Fitting an antibody to a Pseudomonas carrier domain

A single phenylalanine, set on a helix among leucines and valines, was the only aromatic residue at the binding site on this carrier domain-containing protein from Pseudomonas. Acidic and polar residues surrounded it. All structures here were modeled, and every binding effect is a prediction drawn from them, not a measurement.

The target: MPVTREDIVDVIRKAKAIEAPDRLRPELSITEQGVDSLGLFSIVLAVQDAYGITNNDAEVDQLQTLDDLVAYANTHSA

The starting antibody Fv: VH: EVQLQQSGPELEKPGASVKISCKASGYTFTSGEINWVKQSNGKSLEWIGNIYPSSGRTSYNQKFKGRATLTVDKSSSTAYMQLKSLTSEDSAVYYCARIRLNYLALIYWGQGTTLTVSS VL: DIQMTQSPASLSASVGETVTITCRASKNVLMLLAWYQQKQGKSPQLLVYNANKLLEGVPSRFSGSGSGTQFSLKINSLQPEDFGSYYCQHSLELPYTFGGGTKLEIK

Co-folded model of the target and the binder:
């Protein structure tokens, strides 16, 4: 079943990784939107935990946007 | 291969300013923060501040606020640290360093830039 | 600011010995602690992240442990290349702060 933007936002919200994940513009860099590295780290952990994704260091460094996380989850949850 | 290449040694007088560069290669420059660290007397490490290349947003250690300025040039993948109103206490080695997000730790370090401030 | 108190400041040991370096945070930093090695004249190099995760390529004789406010770096069976300086650093909040360092010297 495809992972959606709403699914990723729900994962972030449930994990309380950042405040107001609904306000993220999905195509823009998360750090451009005022989220610091700890916030982005927490988001990535929450997504990895929700979809059972094991550590992939090189790919994780390329995750900048909500849409990147959606694609990442779809790639690794199949 | 990820590399952070810093500009060369600087010799300055008290009251002057200096600008140190840090050219990044081997990764997406906008994917994480660049941090700047001072090492005094070959021992003490102090975090100066960071910058997010994607937005230009900065944070500073209060100890350096007002004297240090962090900038980036996205087109050249280069970060800069300017330090003004130099004193002999600014003599140190200065590093740029990049965190890796999934570590939340400084995995890539520049080679360091030695600053000597003497009258 | 979170203060990182690292001990000992210096340590003499022989090749083949086991040593432990400790780091205490003035506030709970969870698992957000890193250990760095710095050899004379070189940049610091990451050894351990998230308190106990070894960076790829770091020998298994290194291990990190602890959480909250108390952390340790253990080096089993010291090798000649392990001599240098070691630093802990937290990344819970800004400013990031480092321990004062431990200089590990050959006895």
């Amino acid at each position: 079943m495809p992972v959606t933007r709403e699914d990723i936002v729900d994962v972030i919200r449930k994990a309380k990784a950042i405040e107001a994940p609904d306000r993220l513009r999905p195509e823009l860099s998360i750090t451009e939107q005022g989220v610091d590295s700890l916030g982005l780290f927490s988001i990535v952990l929450a997504v990895q935990d929700a979809y059972g994704i094991t550590n992939n260091d090189a790919e994780v460094d390329q995750l900048q946007t909500l849409d990147d996380l959606v694609a990442y989850a779809n790639t690794h949850s199949a | 291969e990820v590399q952070l290449q810093q500009s060369g040694p600087e010799l300055e007088k008290p009251g002057a300013s200096v600008k140190i560069s840090c050219k990044a290669s081997g990764y997406t420059f906008t994917s994480g923060e660049i941090n700047w660290v001072k090492q005094s007397n070959g021992k003490s490490l102090e975090w100066i501040g960071n910058i997010y290349p994607s937005s230009g947003r900065t944070s500073y250690n209060q100890k350096f606020k007002g004297r240090a300025t962090l900038t980036v040039d996205k087109s050249s993948s280069t970060a800069y640290m300017q330090l003004k109103s130099l004193t002999s206490e600014d003599s140190a080695v200065y590093y740029c360093a990049r965190i890796r997000l999934n570590y939340l730790a400084l995995i890539y370090w520049g080679q360091g830039t030695t600053l000597t401030v003497s009258s | 600011d979170i203060q990182m108190t690292q001990s000992p400041a210096s340590l003499s040991a022989s090749v083949g010995e086991t040593v432990t370096i400790t780091c205490r945070a003035s506030k709970n930093v969870l698992m957000l602690l890193a250990w760095y090695q710095q050899k004379q004249g070189k940049s610091p190099q990451l050894l351990v992240y998230n308190a106990n995760k070894l960076l790829e390529g770091v020998p298994s004789r290194f291990s990190g442990s602890g959480s909250g406010t108390q952390f340790s770096l253990k080096i089993n069976s010291l090798q000649p290349e392990d001599f240098g300086s070691y630093y802990c650093q937290h990344s819970l909040e800004l400013p990031y702060t480092f321990g004062g360092g431990t200089k590990l010297e050959i006895k």

Binder residues carry H: or L: for the heavy or light chain and are numbered sequentially along each, not by an antibody scheme. Target residues have no prefix. Initially, the second heavy loop lay along the stretch from Thr31 to Ser37, while the third met Phe41, Asp57 and Asp61. Each design was built on the current lead and compared with it.

At first pass, H:serine 54 to threonine seemed binding-neutral in the model. A hydrogen bond to Thr31 gave way to bonds from H:Thr54 and H:Ser55 to Glu32, apparently an even trade. The starting design stayed in front.

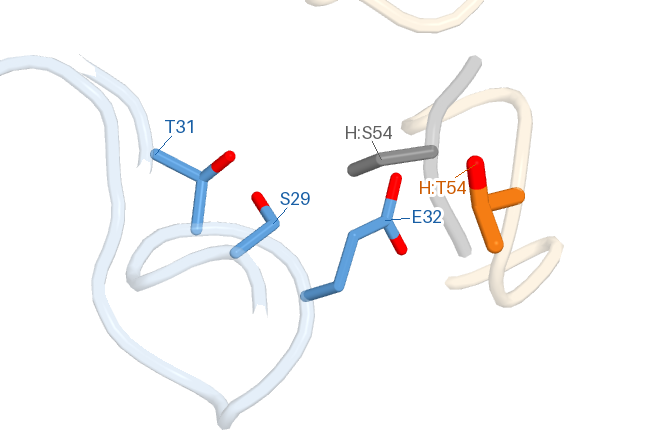
H:serine 54 to threonine near Thr31 and Glu32, with the old side chain gray, the new one orange and target residues blue. In every panel, a dashed line is a polar contact in that particular model; some don't hold up in repeat predictions, and the text doesn't count them.

Evaluated together, H:threonine 28 to alanine and L:leucine 32 to tryptophan hurt predicted binding. The original residues had only grazed the target, the threonine at Gln64 and the leucine at Leu38 and Phe41. No reliable pose emerged to show which change mattered.

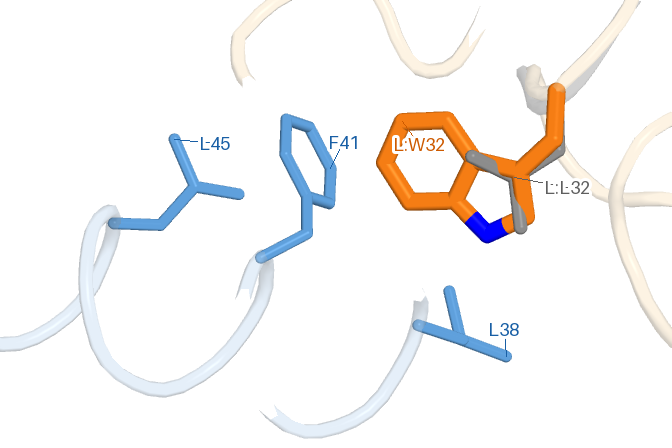
L:leucine 32 to tryptophan near Leu38 and Phe41.

Changing H:tyrosine 52 to lysine and H:arginine 57 to tyrosine likely made a far looser binder. The tyrosine had rested on Thr31 and Asp36 and bonded to Ser37, while the arginine had bonded to the backbone of Thr31 and Val35. The new pose was uncertain, but neither replacement could easily copy those interactions.

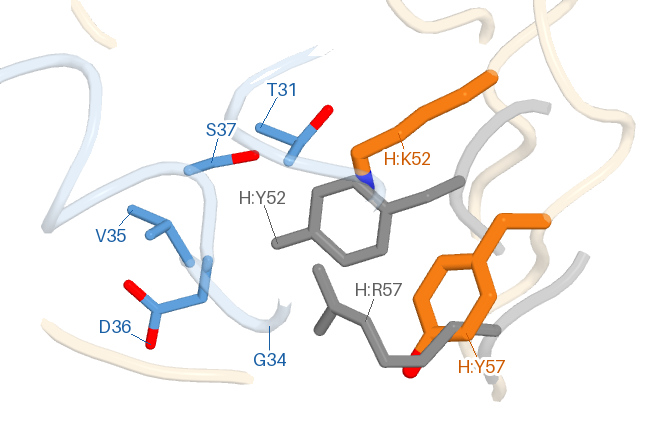
H:tyrosine 52 to lysine and H:arginine 57 to tyrosine near Thr31, Val35 and Ser37.

After H:asparagine 102 to phenylalanine, L:leucine 32 to asparagine and L:leucine 92 to tyrosine, predicted affinity was much lower. Phenylalanine could not keep the asparagine's hydrogen bond to Asp57, and both leucines had lightly brushed Leu38. With no dependable model, the cause remained open.

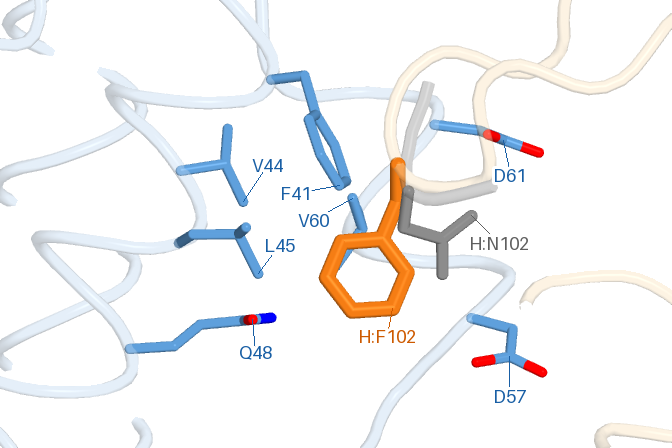
H:asparagine 102 to phenylalanine near Phe41, Asp57 and Val60.

A design with H:tyrosine 52 to aspartate, H:leucine 101 to phenylalanine and H:asparagine 102 to phenylalanine seemed to hurt modeled binding badly. It could not be placed with confidence. The aspartate may have been repelled by Asp36, or the rings may have crowded the surface around Leu40 and Phe41, where the leucine had sat.

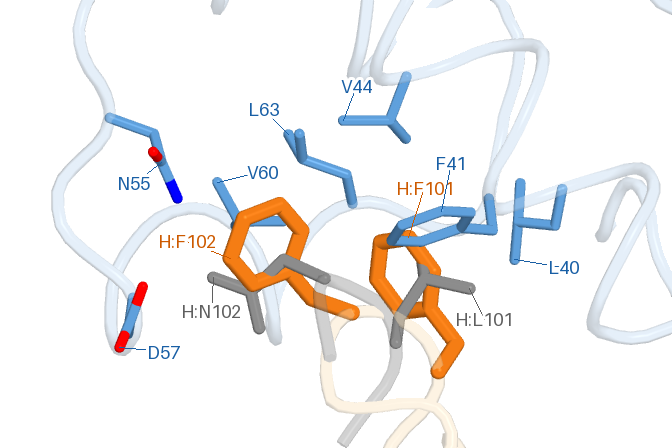
H:leucine 101 and H:asparagine 102, each changed to phenylalanine, near Leu40, Phe41 and Val60.

On evaluation, H:asparagine 102 to serine helped predicted binding. Serine gave up the hydrogen bond to Asp57 but still lay against it and Val60, and now bonded to Asp61 through both backbone and side chain. A short hydroxyl seemed well suited to engaging that acid at close range. This design became the current lead.

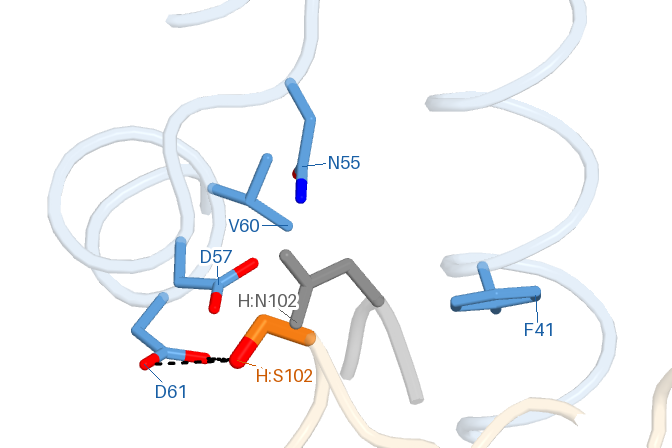
H:asparagine 102 to serine near Asp57, Val60 and Asp61.

On this background, H:serine 54 to threonine likely made a tighter binder, and it was kept. Threonine added a backbone hydrogen bond to Glu32, and H:Leu104 regained contact with Ser37. The serine had already lost its bond to Thr31, which may explain why the same change now paid off.

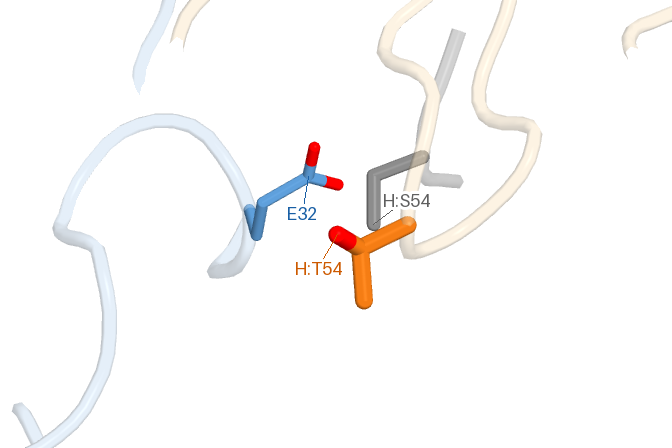
H:serine 54 to threonine beside Glu32.

With H:tyrosine 52 to tryptophan, H:threonine 54 to histidine and H:tyrosine 103 to arginine, computed affinity fell sharply. No trustworthy pose was found. Larger side chains may have fitted poorly where H:Tyr52 and H:Thr54 had met Ser37 and Glu32, though the arginine, replacing a residue that only skimmed Asp57, could also have contributed.

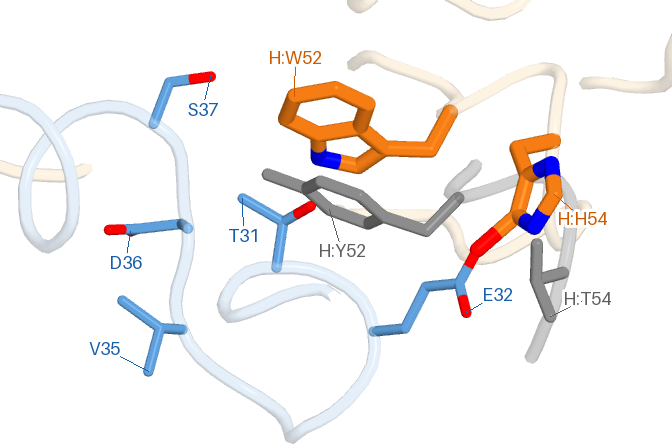
H:tyrosine 52 to tryptophan and H:threonine 54 to histidine near Thr31, Glu32 and Ser37.

Taken alone, H:arginine 57 to lysine seemed to damage predicted binding severely. Arginine had bonded to the backbone of both Thr31 and Val35, whereas lysine bonded only to that of Gly34. Since the charge was unchanged, the broad guanidinium group, able to bridge separate carbonyls, was probably what counted.

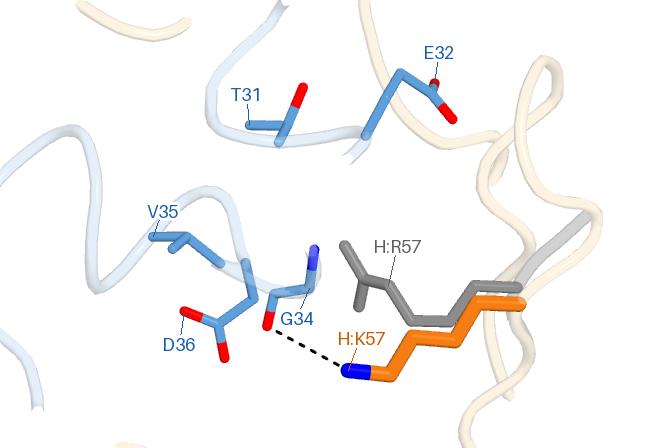
H:arginine 57 to lysine near Thr31, Gly34 and Val35.

Binding was computed for H:serine 55 to lysine, H:leucine 104 to lysine and L:leucine 32 to methionine, which together hurt it greatly. H:Ser55 had bonded to Glu32, and H:Leu104 had covered Ser37, Leu38 and Phe41. A charge on that largely oily patch was a plausible cause, but the pose was unresolved.

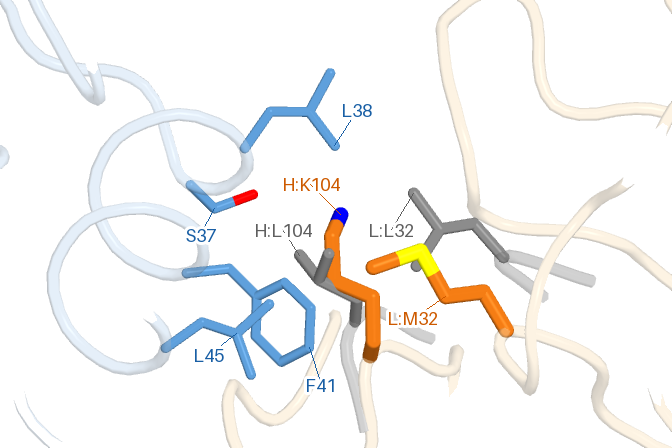
H:leucine 104 to lysine and L:leucine 32 to methionine near Leu38 and Phe41.

Pairing H:glutamate 33 to tyrosine with H:arginine 100 to asparagine likely gave a much looser binder. The glutamate had hydrogen-bonded to Ser37, and the arginine had formed a salt bridge with Asp61, which neutral asparagine could not supply. No convincing complex was obtained, and the two effects could not be separated.

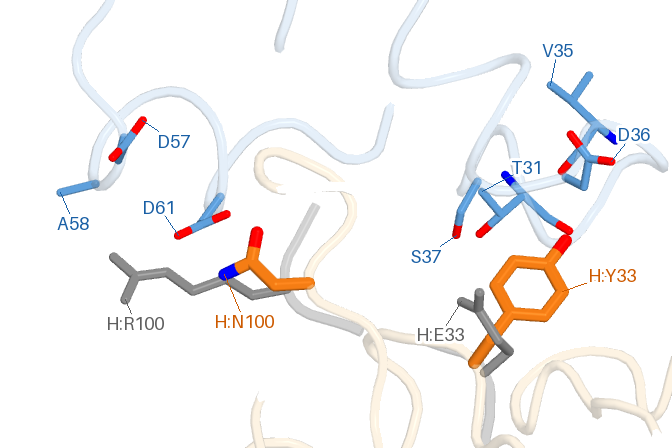
H:glutamate 33 to tyrosine and H:arginine 100 to asparagine, laid onto the earlier design's pose, near Ser37 and Asp61.

After H:leucine 101 to valine, expected affinity was lower. Valine still touched Leu40 and Phe41 but lost Val60 and the backbone hydrogen bond to Asp61. It appeared too short to fill the hydrophobic patch.

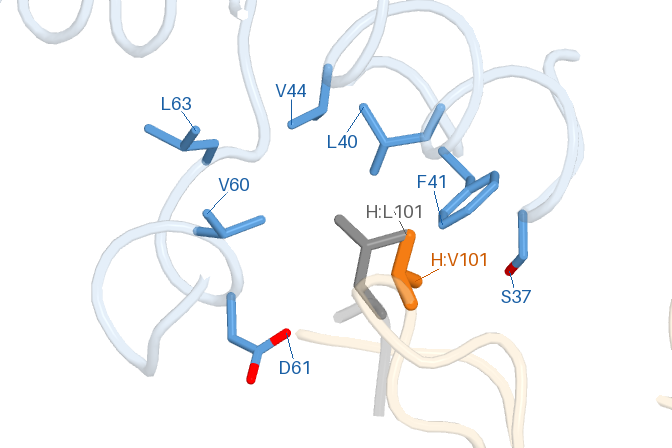
H:leucine 101 to valine near Leu40, Phe41, Val60 and Asp61.

The combination of H:isoleucine 99 to leucine and H:tyrosine 103 to serine seemed to help modeled binding. The leucine just reached Ser37, the serine dropped a faint contact with Asp57, and H:Tyr52 recovered a hydrogen bond to Ser37 lost in an earlier lead. The benefit was probably indirect, and both changes were carried forward.

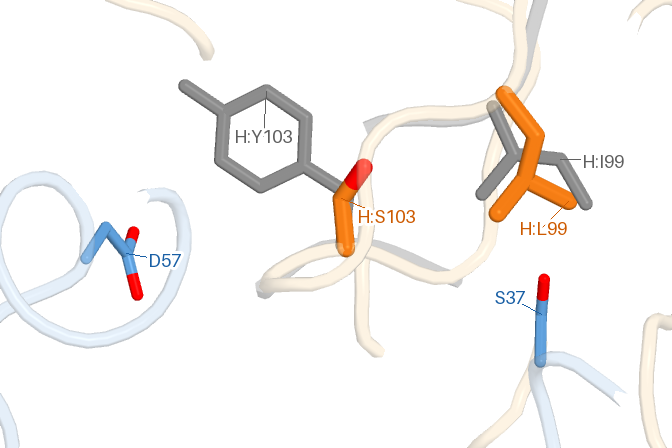
H:isoleucine 99 to leucine and H:tyrosine 103 to serine near Ser37 and Asp57.

When evaluated, H:serine 102 to alanine hurt predicted binding. Alanine preserved the packing on Asp57 and Val60 and the backbone bond to Asp61, losing only the side-chain bond. This suggested that serine offered a useful hydroxyl as well as small size.

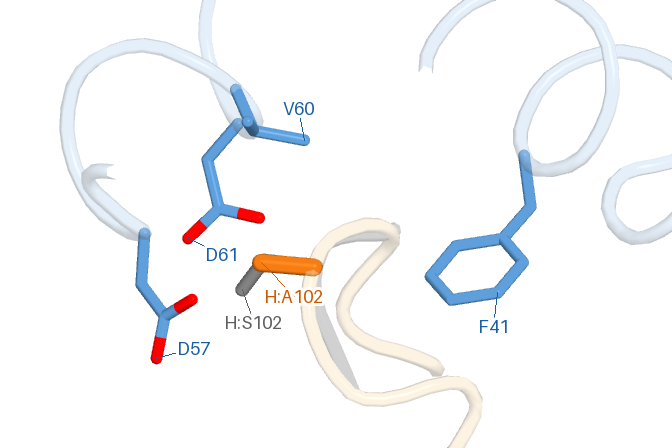
H:serine 102 to alanine near Val60 and Asp61.

Together, H:isoleucine 107 to glycine, L:leucine 55 to alanine and L:glutamate 93 to aspartate likely made a tighter binder. None of these positions held a steady target contact before or after. Elsewhere, H:Thr28 bonded to Gln62, H:Ser31 met Gln64 and H:Leu101 reached Val44, while the hydrogen bonds to Glu32 disappeared. The antibody may have settled differently, and all three changes entered the current lead.

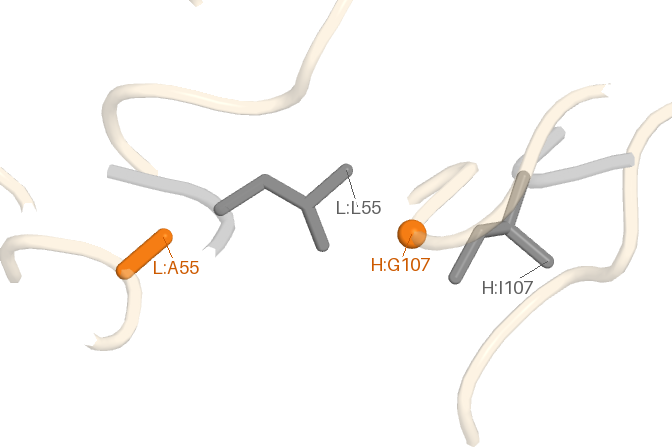
H:isoleucine 107 to glycine and L:leucine 55 to alanine, with no target residue close enough to draw.

Following H:leucine 101 to isoleucine and H:serine 102 to leucine, predicted affinity was lower. Isoleucine let go of Phe41 and Val60. The new leucine lay against both, as well as Val44 and Leu45, but lacked the hydrogen bonds serine had been making to Asn56 and Asp61.

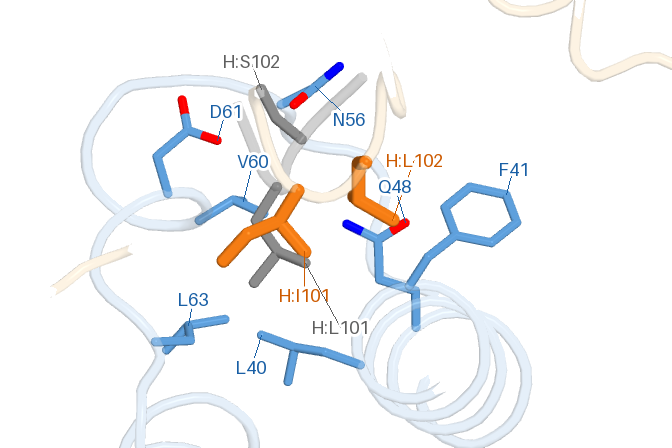
H:leucine 101 to isoleucine and H:serine 102 to leucine near Phe41, Asn56, Val60 and Asp61.

By itself, H:serine 102 to leucine seemed to weaken modeled binding greatly. Again the bonds to Asn56 and Asp61 were exchanged for packing on Phe41, Val44 and Leu45, evidently a poor substitute. The contacts did not clearly explain why the loss had been milder alongside isoleucine.

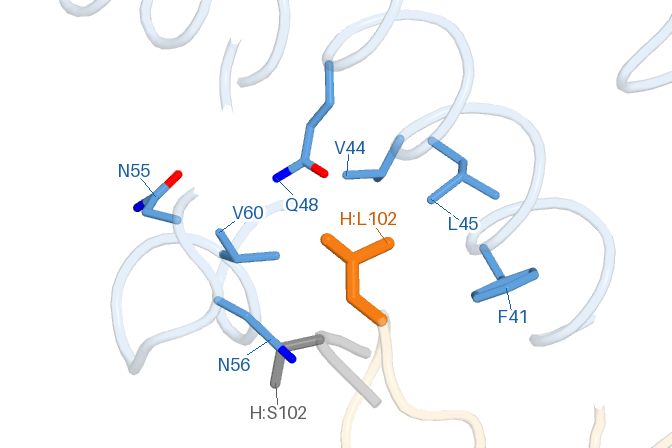
H:serine 102 to leucine near Phe41, Val44, Leu45 and Asn56.

Binding was evaluated for H:leucine 99 to lysine, which was predicted to hurt it badly. Lysine hydrogen-bonded to Ser37, which leucine had only brushed, but H:Tyr52 lost a bond to that residue, H:Thr28 left Gln62 and H:Leu101 left Val44. Enclosing a charge here may have cost more than the new bond returned.

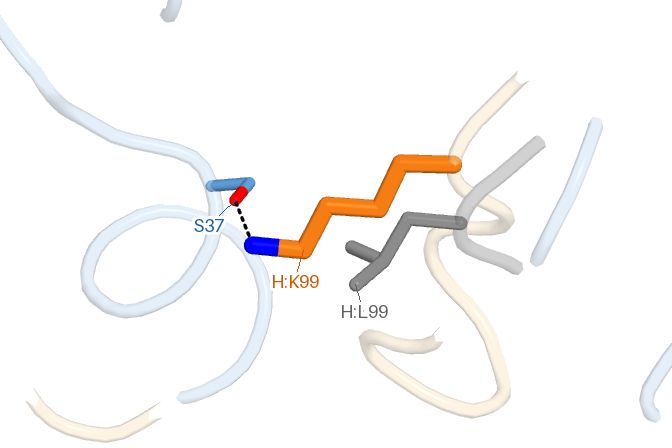
H:leucine 99 to lysine beside Ser37.

The best design overall therefore carried H:Thr54, H:Leu99, H:Ser102, H:Ser103, H:Gly107, L:Ala55 and L:Asp93. It was predicted to bind far better than the start, through a confidently modeled interface.

Its sequence: VH: EVQLQQSGPELEKPGASVKISCKASGYTFTSGEINWVKQSNGKSLEWIGNIYPTSGRTSYNQKFKGRATLTVDKSSSTAYMQLKSLTSEDSAVYYCARLRLSSLALGYWGQGTTLTVSS VL: DIQMTQSPASLSASVGETVTITCRASKNVLMLLAWYQQKQGKSPQLLVYNANKLAEGVPSRFSGSGSGTQFSLKINSLQPEDFGSYYCQHSLDLPYTFGGGTKLEIK

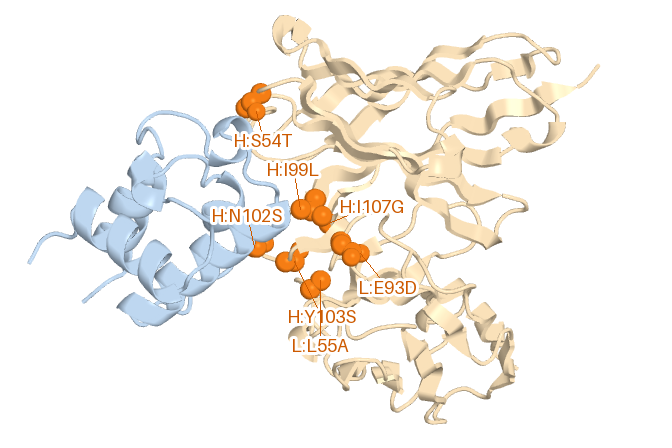
The whole final complex, with the target pale blue, the binder pale orange and side chains that differ from the start as orange spheres.

For this target, the predictions favored hydrophobic packing around Phe41, bordered by closely fitted hydrogen bonds. Leucine at H:101 spanned Leu40, Phe41, Val44 and Val60, with H:Leu104 covering Leu38 and Phe41. Asp61 was best met by serine at H:102, alongside a salt bridge from H:Arg100, and the backbone of Thr31 and Val35 by arginine at H:57. H:Glu33 and H:Tyr52 held Ser37, although they, like H:Arg100 and H:Leu104, were only ever changed together with other residues.

The predictions argued against valine at H:101, alanine or leucine at H:102, and lysine at H:57 or H:99. Combinations that added aromatic bulk at the interface also fared poorly. They favored keeping the central polar contacts, choosing compact side chains near them, and exploring positions just outside the interface, where grouped changes improved modeled binding with little direct contact.